Fitting an antibody to a mixed helical surface on ZapA

A surface that mixes aromatic and aliphatic side chains with amides and charges poses a chemical problem: a binder has to cover the greasy parts without stripping the polar groups of water and leaving them unpaired. The site here was such a surface, largely helical, on the cell division protein ZapA from Cytophagales.

Target sequence: MTELSIKIKIGSREYPMKVPAEEEARIREAGKRINEKLRFYQEQFQIDDKQDLLAMVAIDSYVQLLQSSETRQVTDETAMEHISKLNQLISDAL

Starting antibody Fv: VH: QVQLVQSGAEVKKPGASVKVSCKAFGYTFITHAIHWVRQAPGQGLEWVGWILPALNKKNYAQKFQGRVTMTRDTSISTAYMELSRLRSDDTAVYYCARLKQFYPPLDIWGQGTMVTVSS VL: DIQMTQSPSSVSASVGDRVTIACRASESVDDKLNWYQQRPGKAPQLLIYAASNLDSGVPSRFSGSGSGTDFTLTINSLQPEDFATYYCQQSYTSRYTFGGGTKLEIK

A model of the two together, with the target as the first chain:
């Protein structure tokens, strides 16, 4: 299994990490989506506080994930793991 | 399904205040801004302001600064717009509308609340 | 604030006609331009967002185009239910503004 050293930028902060090669694309896509949501809330609501921006993104992303799990009629353990990882990433960035 | 339901019509005298409610159904209330837009009889749409319920953050059109207050009660998924020191030219239908995320149109509108200001 | 100017203010057309409505912004709004349809006595309904994207359930006879300051809504093969007033609206800034509206009357 090949590991890659990558940097994921969230807002103005970079997060170096080592990831399995097969997960790199997903982790980069997650970073891109988080930054798109941060920009959306910042531009649309004139939110300057970094913690408030990350709180909005976390709530938004988590609610969407919970709604997806409900429509599938079965709680997906993998989805809950992704929610936990996302929340941790956001918490570490504060 | 997804909808916004507004309070009923109001008749007010000049100088009074009015508070219009907008109850959200079928979606997560706190993560979508609620915009308020009014329309005087025979006239176009005029933006009043928005509230972001999760953070209780607001922005009002300059014309309404000092006269409008937007609030919400997240426990009942309801937004409010209060307009004070009413004048006859505040007579209008007042709409609430939900902001869609990303490339933000107003995708869900309430049915409107007619506010009539007359002596 | 960004001013939105619509033209014409009204248009009279027959069923089957092609109708074009223009919207001009006082400064660039990129593609952050939305179109709403309002039938008499009803709330506005989203028609097109981000200049050219049809909202779910909107008939394909509607189309939007433009970017920057000049935008167009086109209705191909006008139908009787298209009798309504149409509004453009910019969402480029946090302080939204609407065009003055275009009333479409069916002959």
């Amino acid at each position: 299994m090949t590991e890659l050293s990558i940097k994921i930028k969230i807002g103005s902060r970079e997060y170096p990490m080592k990831v399995p090669a097969e997960e790199e694309a997903r982790i980069r896509e997650a970073g891109k989506r988080i930054n798109e949501k941060l920009r959306f809330y910042q531009e649309q609501f004139q939110i300057d506080d970094k913690q408030d921006l990350l709180a909005m993104v976390a709530i938004d992303s988590y609610v969407q994930l919970l709604q997806s799990s409900e429509t599938r009629q079965v709680t997906d353990e993998t989805a809950m793991e992704h929610i936990s990882k996302l929340n941790q990433l956001i918490s570490d960035a504060l | 399904q997804v909808q916004l339901v507004q309070s009923g019509a109001e008749v007010k005298k000049p100088g009074a205040s009015v508070k219009v409610s907008c109850k959200a159904f079928g979606y997560t209330f706190i993560t979508h801004a609620i915009h308020w837009v009014r329309q005087a009889p025979g006239q176009g749409l005029e933006w009043v302001g928005w509230i972001l319920p999760a953070l209780n953050k607001k922005n009002y059109a300059q014309k309404f600064q000092g006269r409008v207050t937007m609030t919400r009660d997240t426990s009942i998924s309801t937004a409010y717009m209060e307009l004070s020191r009413l004048r006859s030219d505040d007579t209008a239908v007042y709409y609430c509308a939900r902001l869609k995320q990303f490339y933000p149109p107003l995708d869900i509108w309430g049915q409107g609340t007619m506010v009539t200001v007359s002596s | 604030d960004i001013q939105m100017t619509q033209s014409p203010s009204s248009v009279s057309a027959s069923v089957g006609d092609r109708v074009t409505i223009a919207c001009r912004a006082s400064e660039s709004v990129d593609d952050k331009l939305n179109w709403y349809q309002q039938r008499p006595g009803k709330a506005p309904q989203l028609l097109i967002y981000a200049a050219s994207n049809l909202d779910s359930g909107v008939p394909s006879r509607f189309s939007g185009s433009g970017s920057g300051t000049d935008f167009t809504l086109t209705i191909n093969s006008l139908q009787p239910e298209d009798f309504a007033t149409y509004y453009c609206q910019q969402s480029y800034t946090s302080r939204y503004t609407f065009g003055g509206g275009t009333k479409l009357e069916i002959k």

Binder residues are marked heavy or light, and unmarked residues belong to ZapA; numbering is sequential along each chain. All structures and outcomes came from comparing computed models, not from measurement. Each variant was built on and compared with the reference, the best design up to that point.

The first variant combined heavy Q101E and heavy F102N. The glutamine had hydrogen-bonded to D60 and Q64, while the phenylalanine lay against K37 and F40. It ranked about level with the reference and was not kept. The glutamate still bonded to Q64 but put negative charge near D60, and the asparagine only grazed K37. These contacts did not explain the tolerance.

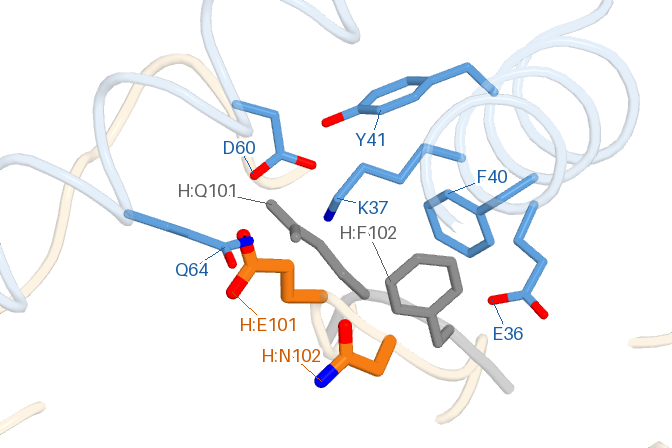
Heavy Q101E and F102N near K37, F40, D60 and Q64, with old side chains gray, new ones orange and target residues blue. In every panel, a dashed line is a polar contact in that particular model; a bond that most other predictions lack is treated as absent in the text.

Heavy W50F, K57F and F102L came next. The tryptophan had rested on F45, the lysine had spanned F45 to I47 and bonded to the Q46 backbone, and the phenylalanine had met K37 and F40. The variant ranked worse. Its placement was too uncertain to read contacts, although phenylalanine could not have supplied the lysine's hydrogen bond.

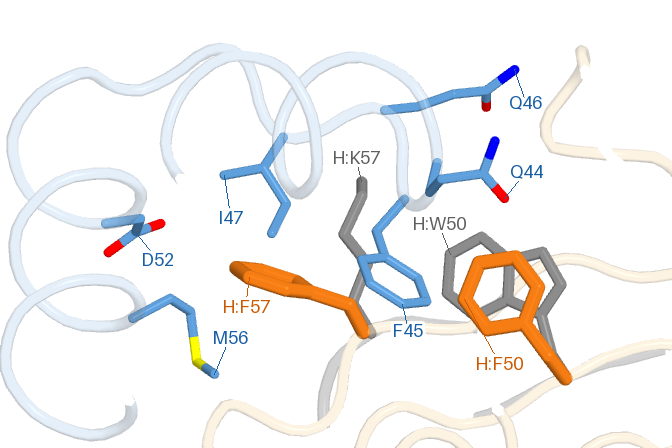
Heavy K57F and W50F beside F45, Q46 and I47.

Heavy I30V and T31I replaced an isoleucine that brushed M56 and I59 and a threonine that touched I59. The ranking hardly moved, so the reference stayed. The valine made no lasting contact and the new isoleucine met M56 and V63, perhaps an even trade of nonpolar contacts.

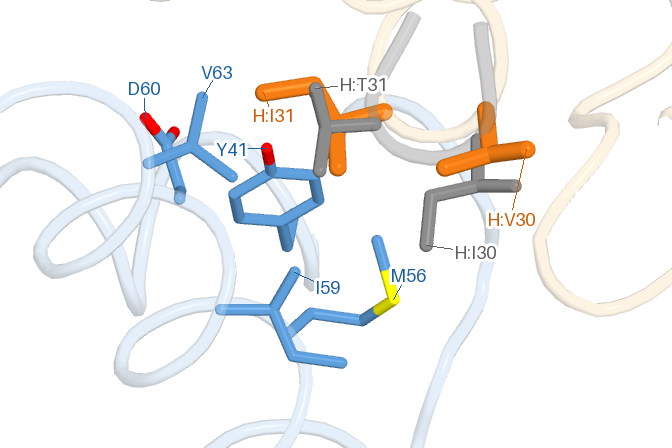
Heavy T31I and I30V with M56, I59 and V63.

Heavy A54L, Q101E and F102G altered an alanine against M56, the glutamine bonded to D60 and Q64, and the ring on K37 and F40. Predicted stability was essentially unchanged, and nothing was adopted. The leucine reached M56 and I59, and the glutamate formed a salt bridge with K37. Those gains may have offset its repulsion from D60 and the glycine's faint contact with F40.

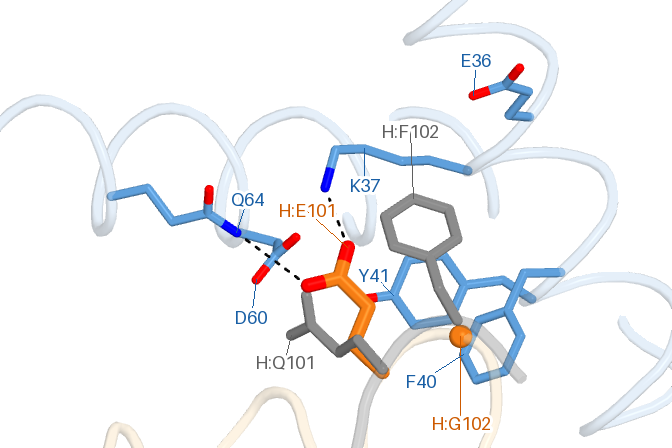
Heavy Q101E and F102G among K37, F40, D60 and Q64.

In heavy T28L, W50L and P104A, the outgoing threonine had touched V63 and bonded to Q67, the tryptophan had covered F45, and the proline had met Q44. Together the changes were predicted to destabilize the complex. No dependable binding geometry emerged, so a lost hydrogen bond and reduced packing remained only possible causes.

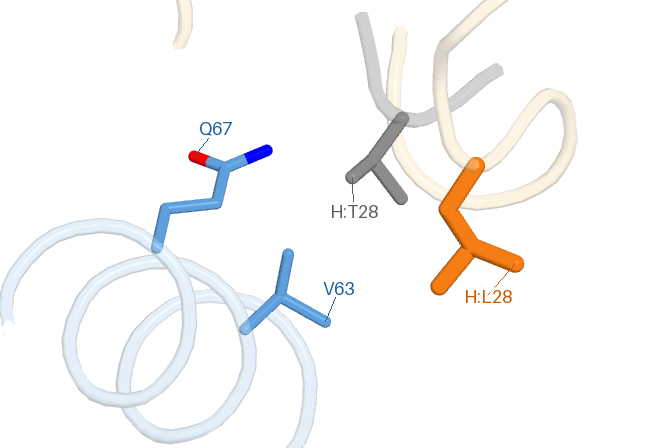
Heavy T28L next to V63 and Q67.

Heavy W50F was then paired with light S94I, changing the tryptophan on F45 and a serine hydrogen-bonded to Q46. This variant ranked about the same and was set aside. Both new side chains lay against F45, and the isoleucine touched Q46 without the hydrogen bond. A smaller aromatic ring was apparently acceptable, at least with this nonpolar neighbour.

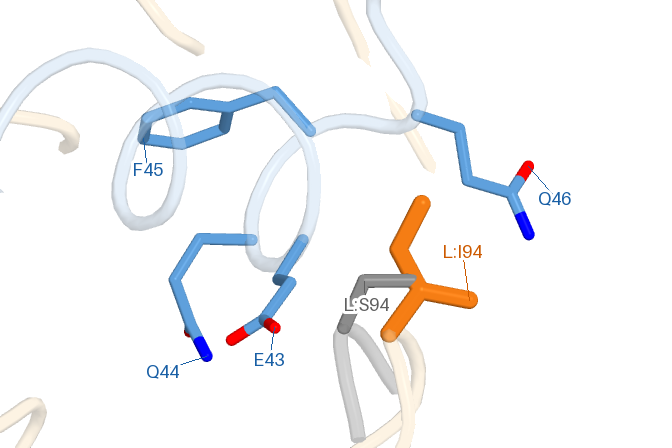
Light S94I beside F45 and Q46.

Heavy L99F, Q101L and P104L reworked CDR-H3, whose leucine had touched F45, glutamine had bonded to D60 and Q64, and proline had met Q44. The result ranked worse, and the model could not settle on a placement. Crowding or the loss of polar partners might have been responsible.

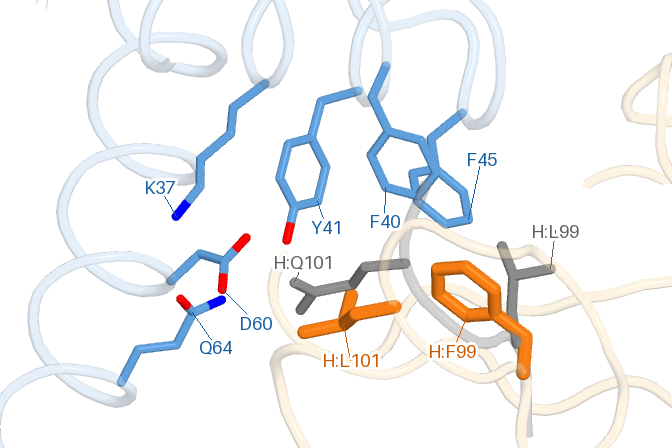
Heavy Q101L and L99F with F45, D60 and Q64.

Another variant joined heavy A33G and F102L with light V29I. The alanine had touched F45, the phenylalanine K37 and F40, and the valine nothing consistently. It ranked far better and became the reference. The glycine barely reached F45, the leucine lay along E36, K37 and F40, and the isoleucine stayed off the target. Elsewhere, heavy T31 gained D60, heavy L52 gained Y41 and heavy N59 bonded to Q46, while heavy Q101 lost its bonds to D60 and Q64. Smaller side chains may have let the loops settle differently, but no single change could be credited.

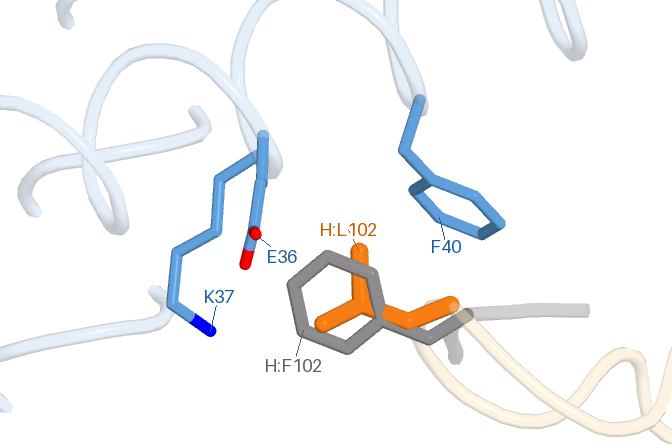
Heavy F102L alongside E36, K37 and F40.

On this reference, heavy L99W was combined with light S91G and Y96N. The leucine sat among F40, Q44 and F45, while the serine backbone and the tyrosine hydrogen-bonded to Q44. The changes were predicted to destabilize the complex severely. Without a reliable structure the cause was uncertain, though tryptophan may have been too bulky and asparagine too short to reach Q44.

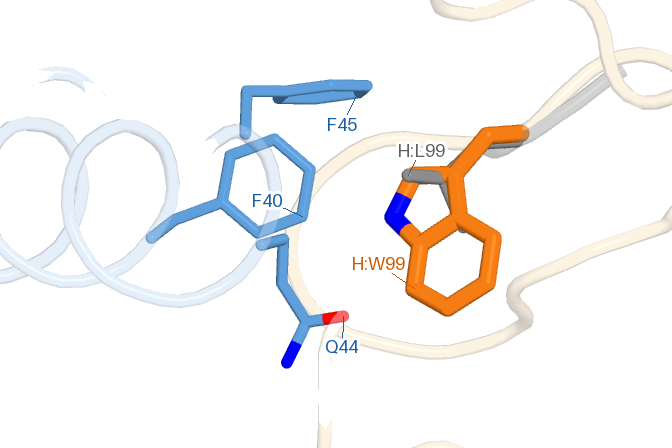
Heavy L99W with F40, Q44 and F45.

Heavy Q101H and L102F replaced a glutamine now bonded to Y41 and the leucine along E36, K37 and F40. The pair ranked worse. Histidine touched F40 without bonding to Y41, and the restored phenylalanine met only E36 and K37. Either loss could have mattered.

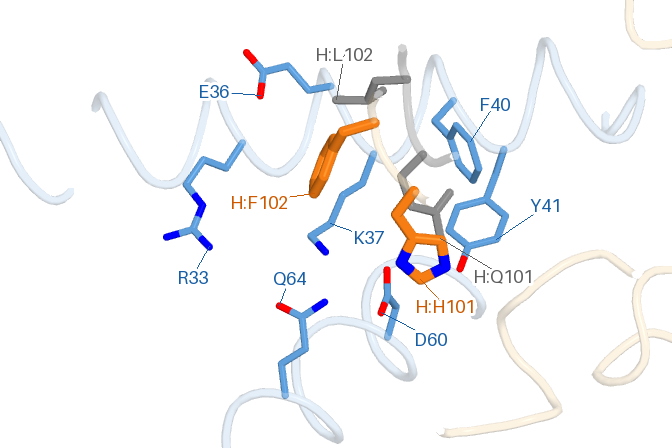
Heavy Q101H and L102F near E36, K37, F40 and Y41.

Heavy T28K and L99I changed the threonine that touched V63 and bonded to Q67, and the leucine among F40, Q44 and F45. This variant ranked far worse. Lysine lay against V63 and Q67 with no hydrogen bond, and isoleucine no longer reached F45. Branching nearer the backbone may have spoiled the fit, although the lysine could have shared the blame.

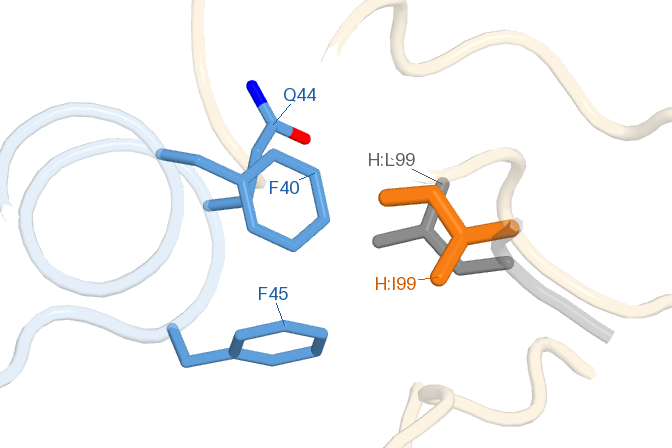
Heavy L99I beside F40, Q44 and F45.

Light S52D and N53T altered CDR-L2 residues with no persistent target contact. Predicted stability stayed much as it was, as did the reference. The replacements also stood clear of ZapA, which probably explained the indifference.

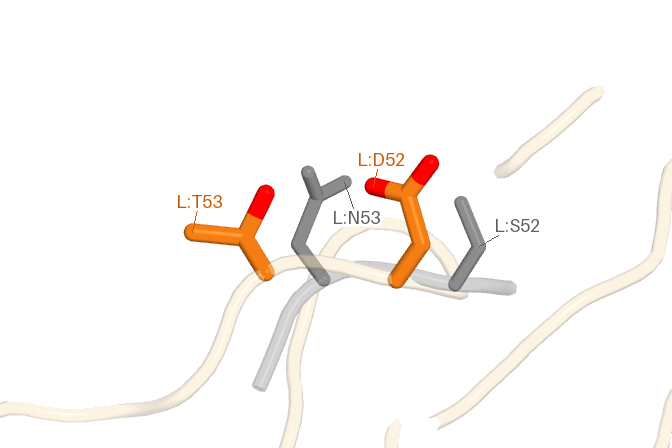
Light S52D and N53T, with no target residue near enough to draw.

Heavy L52M and L102Q exchanged one leucine against Y41, F45 and M56 and another against E36, K37 and F40. Destabilization of the complex was predicted. Methionine kept F45 and M56 but lost Y41, while glutamine traded the leucine's packing for a hydrogen bond to E36. That bond plausibly did not repay the packing lost here and nearby.

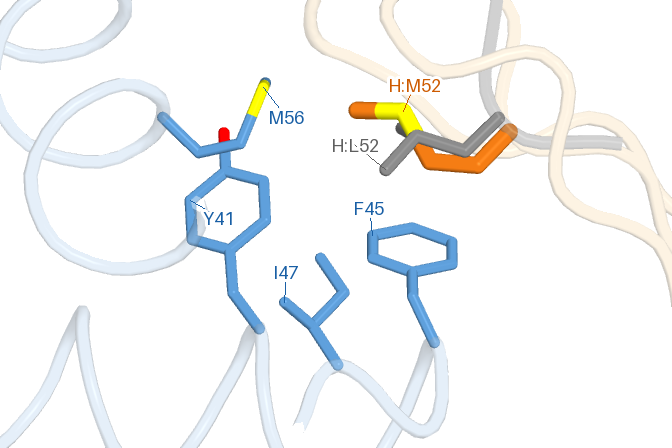
Heavy L52M among Y41, F45 and M56.

Heavy T31I and A54G came with light D30G. The threonine had touched M56 and D60 and bonded through its backbone to Y41, the alanine had met M56, and the aspartate had no regular partner. The variant ranked roughly level and was not retained. Isoleucine preserved the threonine's contacts, suggesting that they did not need a hydroxyl, and neither glycine engaged the target.

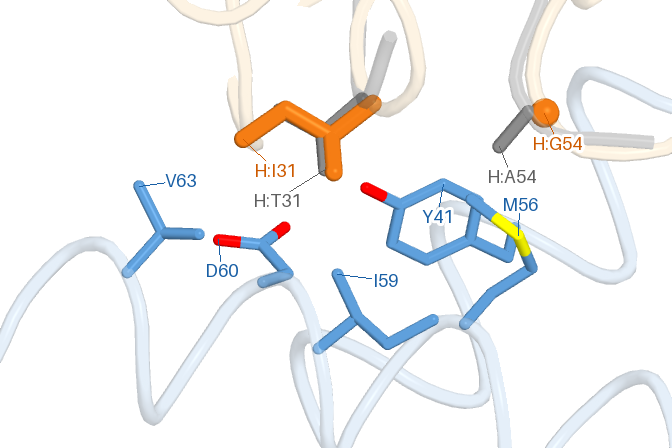
Heavy T31I and A54G near Y41, M56 and D60.

Heavy P105A and light T93S changed residues in CDR-H3 and CDR-L3 that made no sustained contact with ZapA. The pair was predicted to stabilize the complex, and the variant became the reference. Neither new residue engaged the target, but heavy Q101 and P104 both gained contact with F40, and heavy Q101 bonded to D60 again. Removing the proline may have let the heavy loop adjust, though the serine's part was not separated.

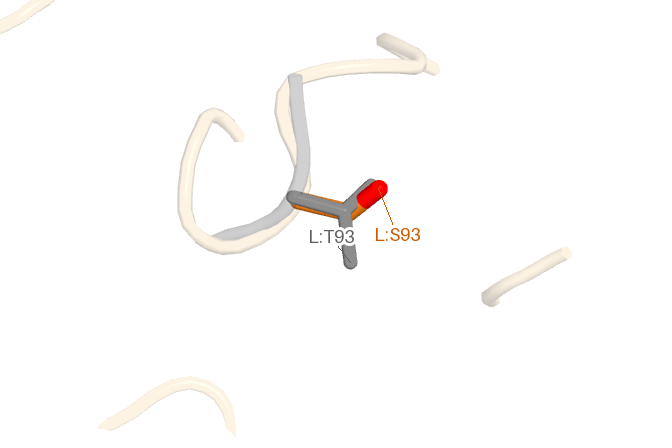
Light T93S, with no target residue within drawing range.

Heavy W50F, L99S and Q101H replaced the tryptophan on F45 and Q46, the leucine among F40, Q44 and F45, and the glutamine that touched F40 and bonded to Y41 and D60. The combination ranked far worse. Phenylalanine kept only F45, serine scarcely reached F45, and histidine bonded to D60 but not Y41. Since heavy W50F had been tolerated earlier, the other changes were the likelier causes.

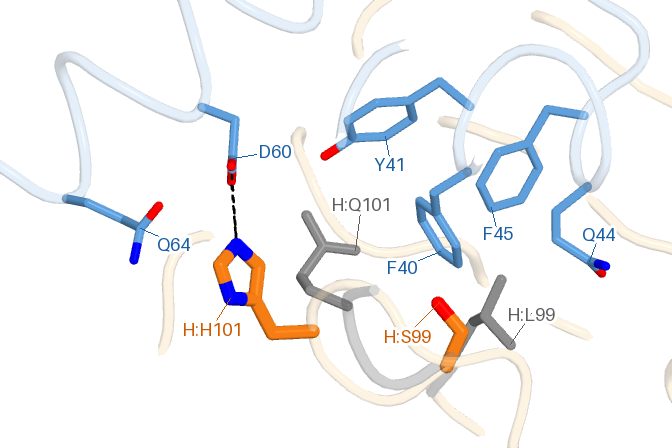
Heavy Q101H and L99S with F40, Y41, F45 and D60.

The best design overall carried heavy A33G, F102L and P105A with light V29I and T93S. It ranked far better than the start, and its interface was predicted with moderate confidence.

Final design: VH: QVQLVQSGAEVKKPGASVKVSCKAFGYTFITHGIHWVRQAPGQGLEWVGWILPALNKKNYAQKFQGRVTMTRDTSISTAYMELSRLRSDDTAVYYCARLKQLYPALDIWGQGTMVTVSS VL: DIQMTQSPSSVSASVGDRVTIACRASESIDDKLNWYQQRPGKAPQLLIYAASNLDSGVPSRFSGSGSGTDFTLTINSLQPEDFATYYCQQSYSSRYTFGGGTKLEIK

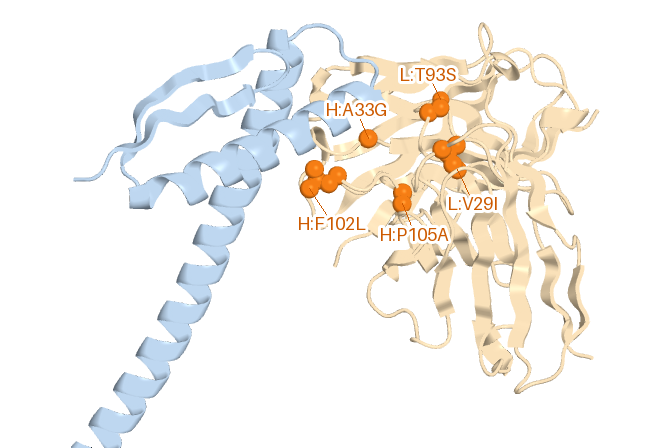
The whole final complex, with ZapA pale blue, the binder pale orange and side chains that differ from the start as orange spheres.

The predictions favored closely fitted nonpolar cover over F40, Y41, F45 and M56, supplied by leucines at heavy 52, 55 and 99, an aromatic ring at heavy 50, and heavy P104. Every variant that replaced heavy L99 ranked worse, whether the substitute was larger, smaller or differently branched, although none changed it alone. Leucine at heavy 102, against E36 and K37, featured in the best designs, but its benefit was never isolated.

Around that core, the favored design paired the target's polar groups: heavy T28 with Q67, heavy Q101 with Y41 and D60, heavy K57, heavy N59 and light S94 with Q46, and light Y96 and the light S91 backbone with Q44. Heavy 31 and 54 and light 94 tolerated other side chains, and small residues at heavy 33 and 105 accompanied the gains. The predictions argued against reshaping heavy L99, against combinations that put histidine or leucine at heavy 101, and against giving up core packing together with the surrounding hydrogen bonds.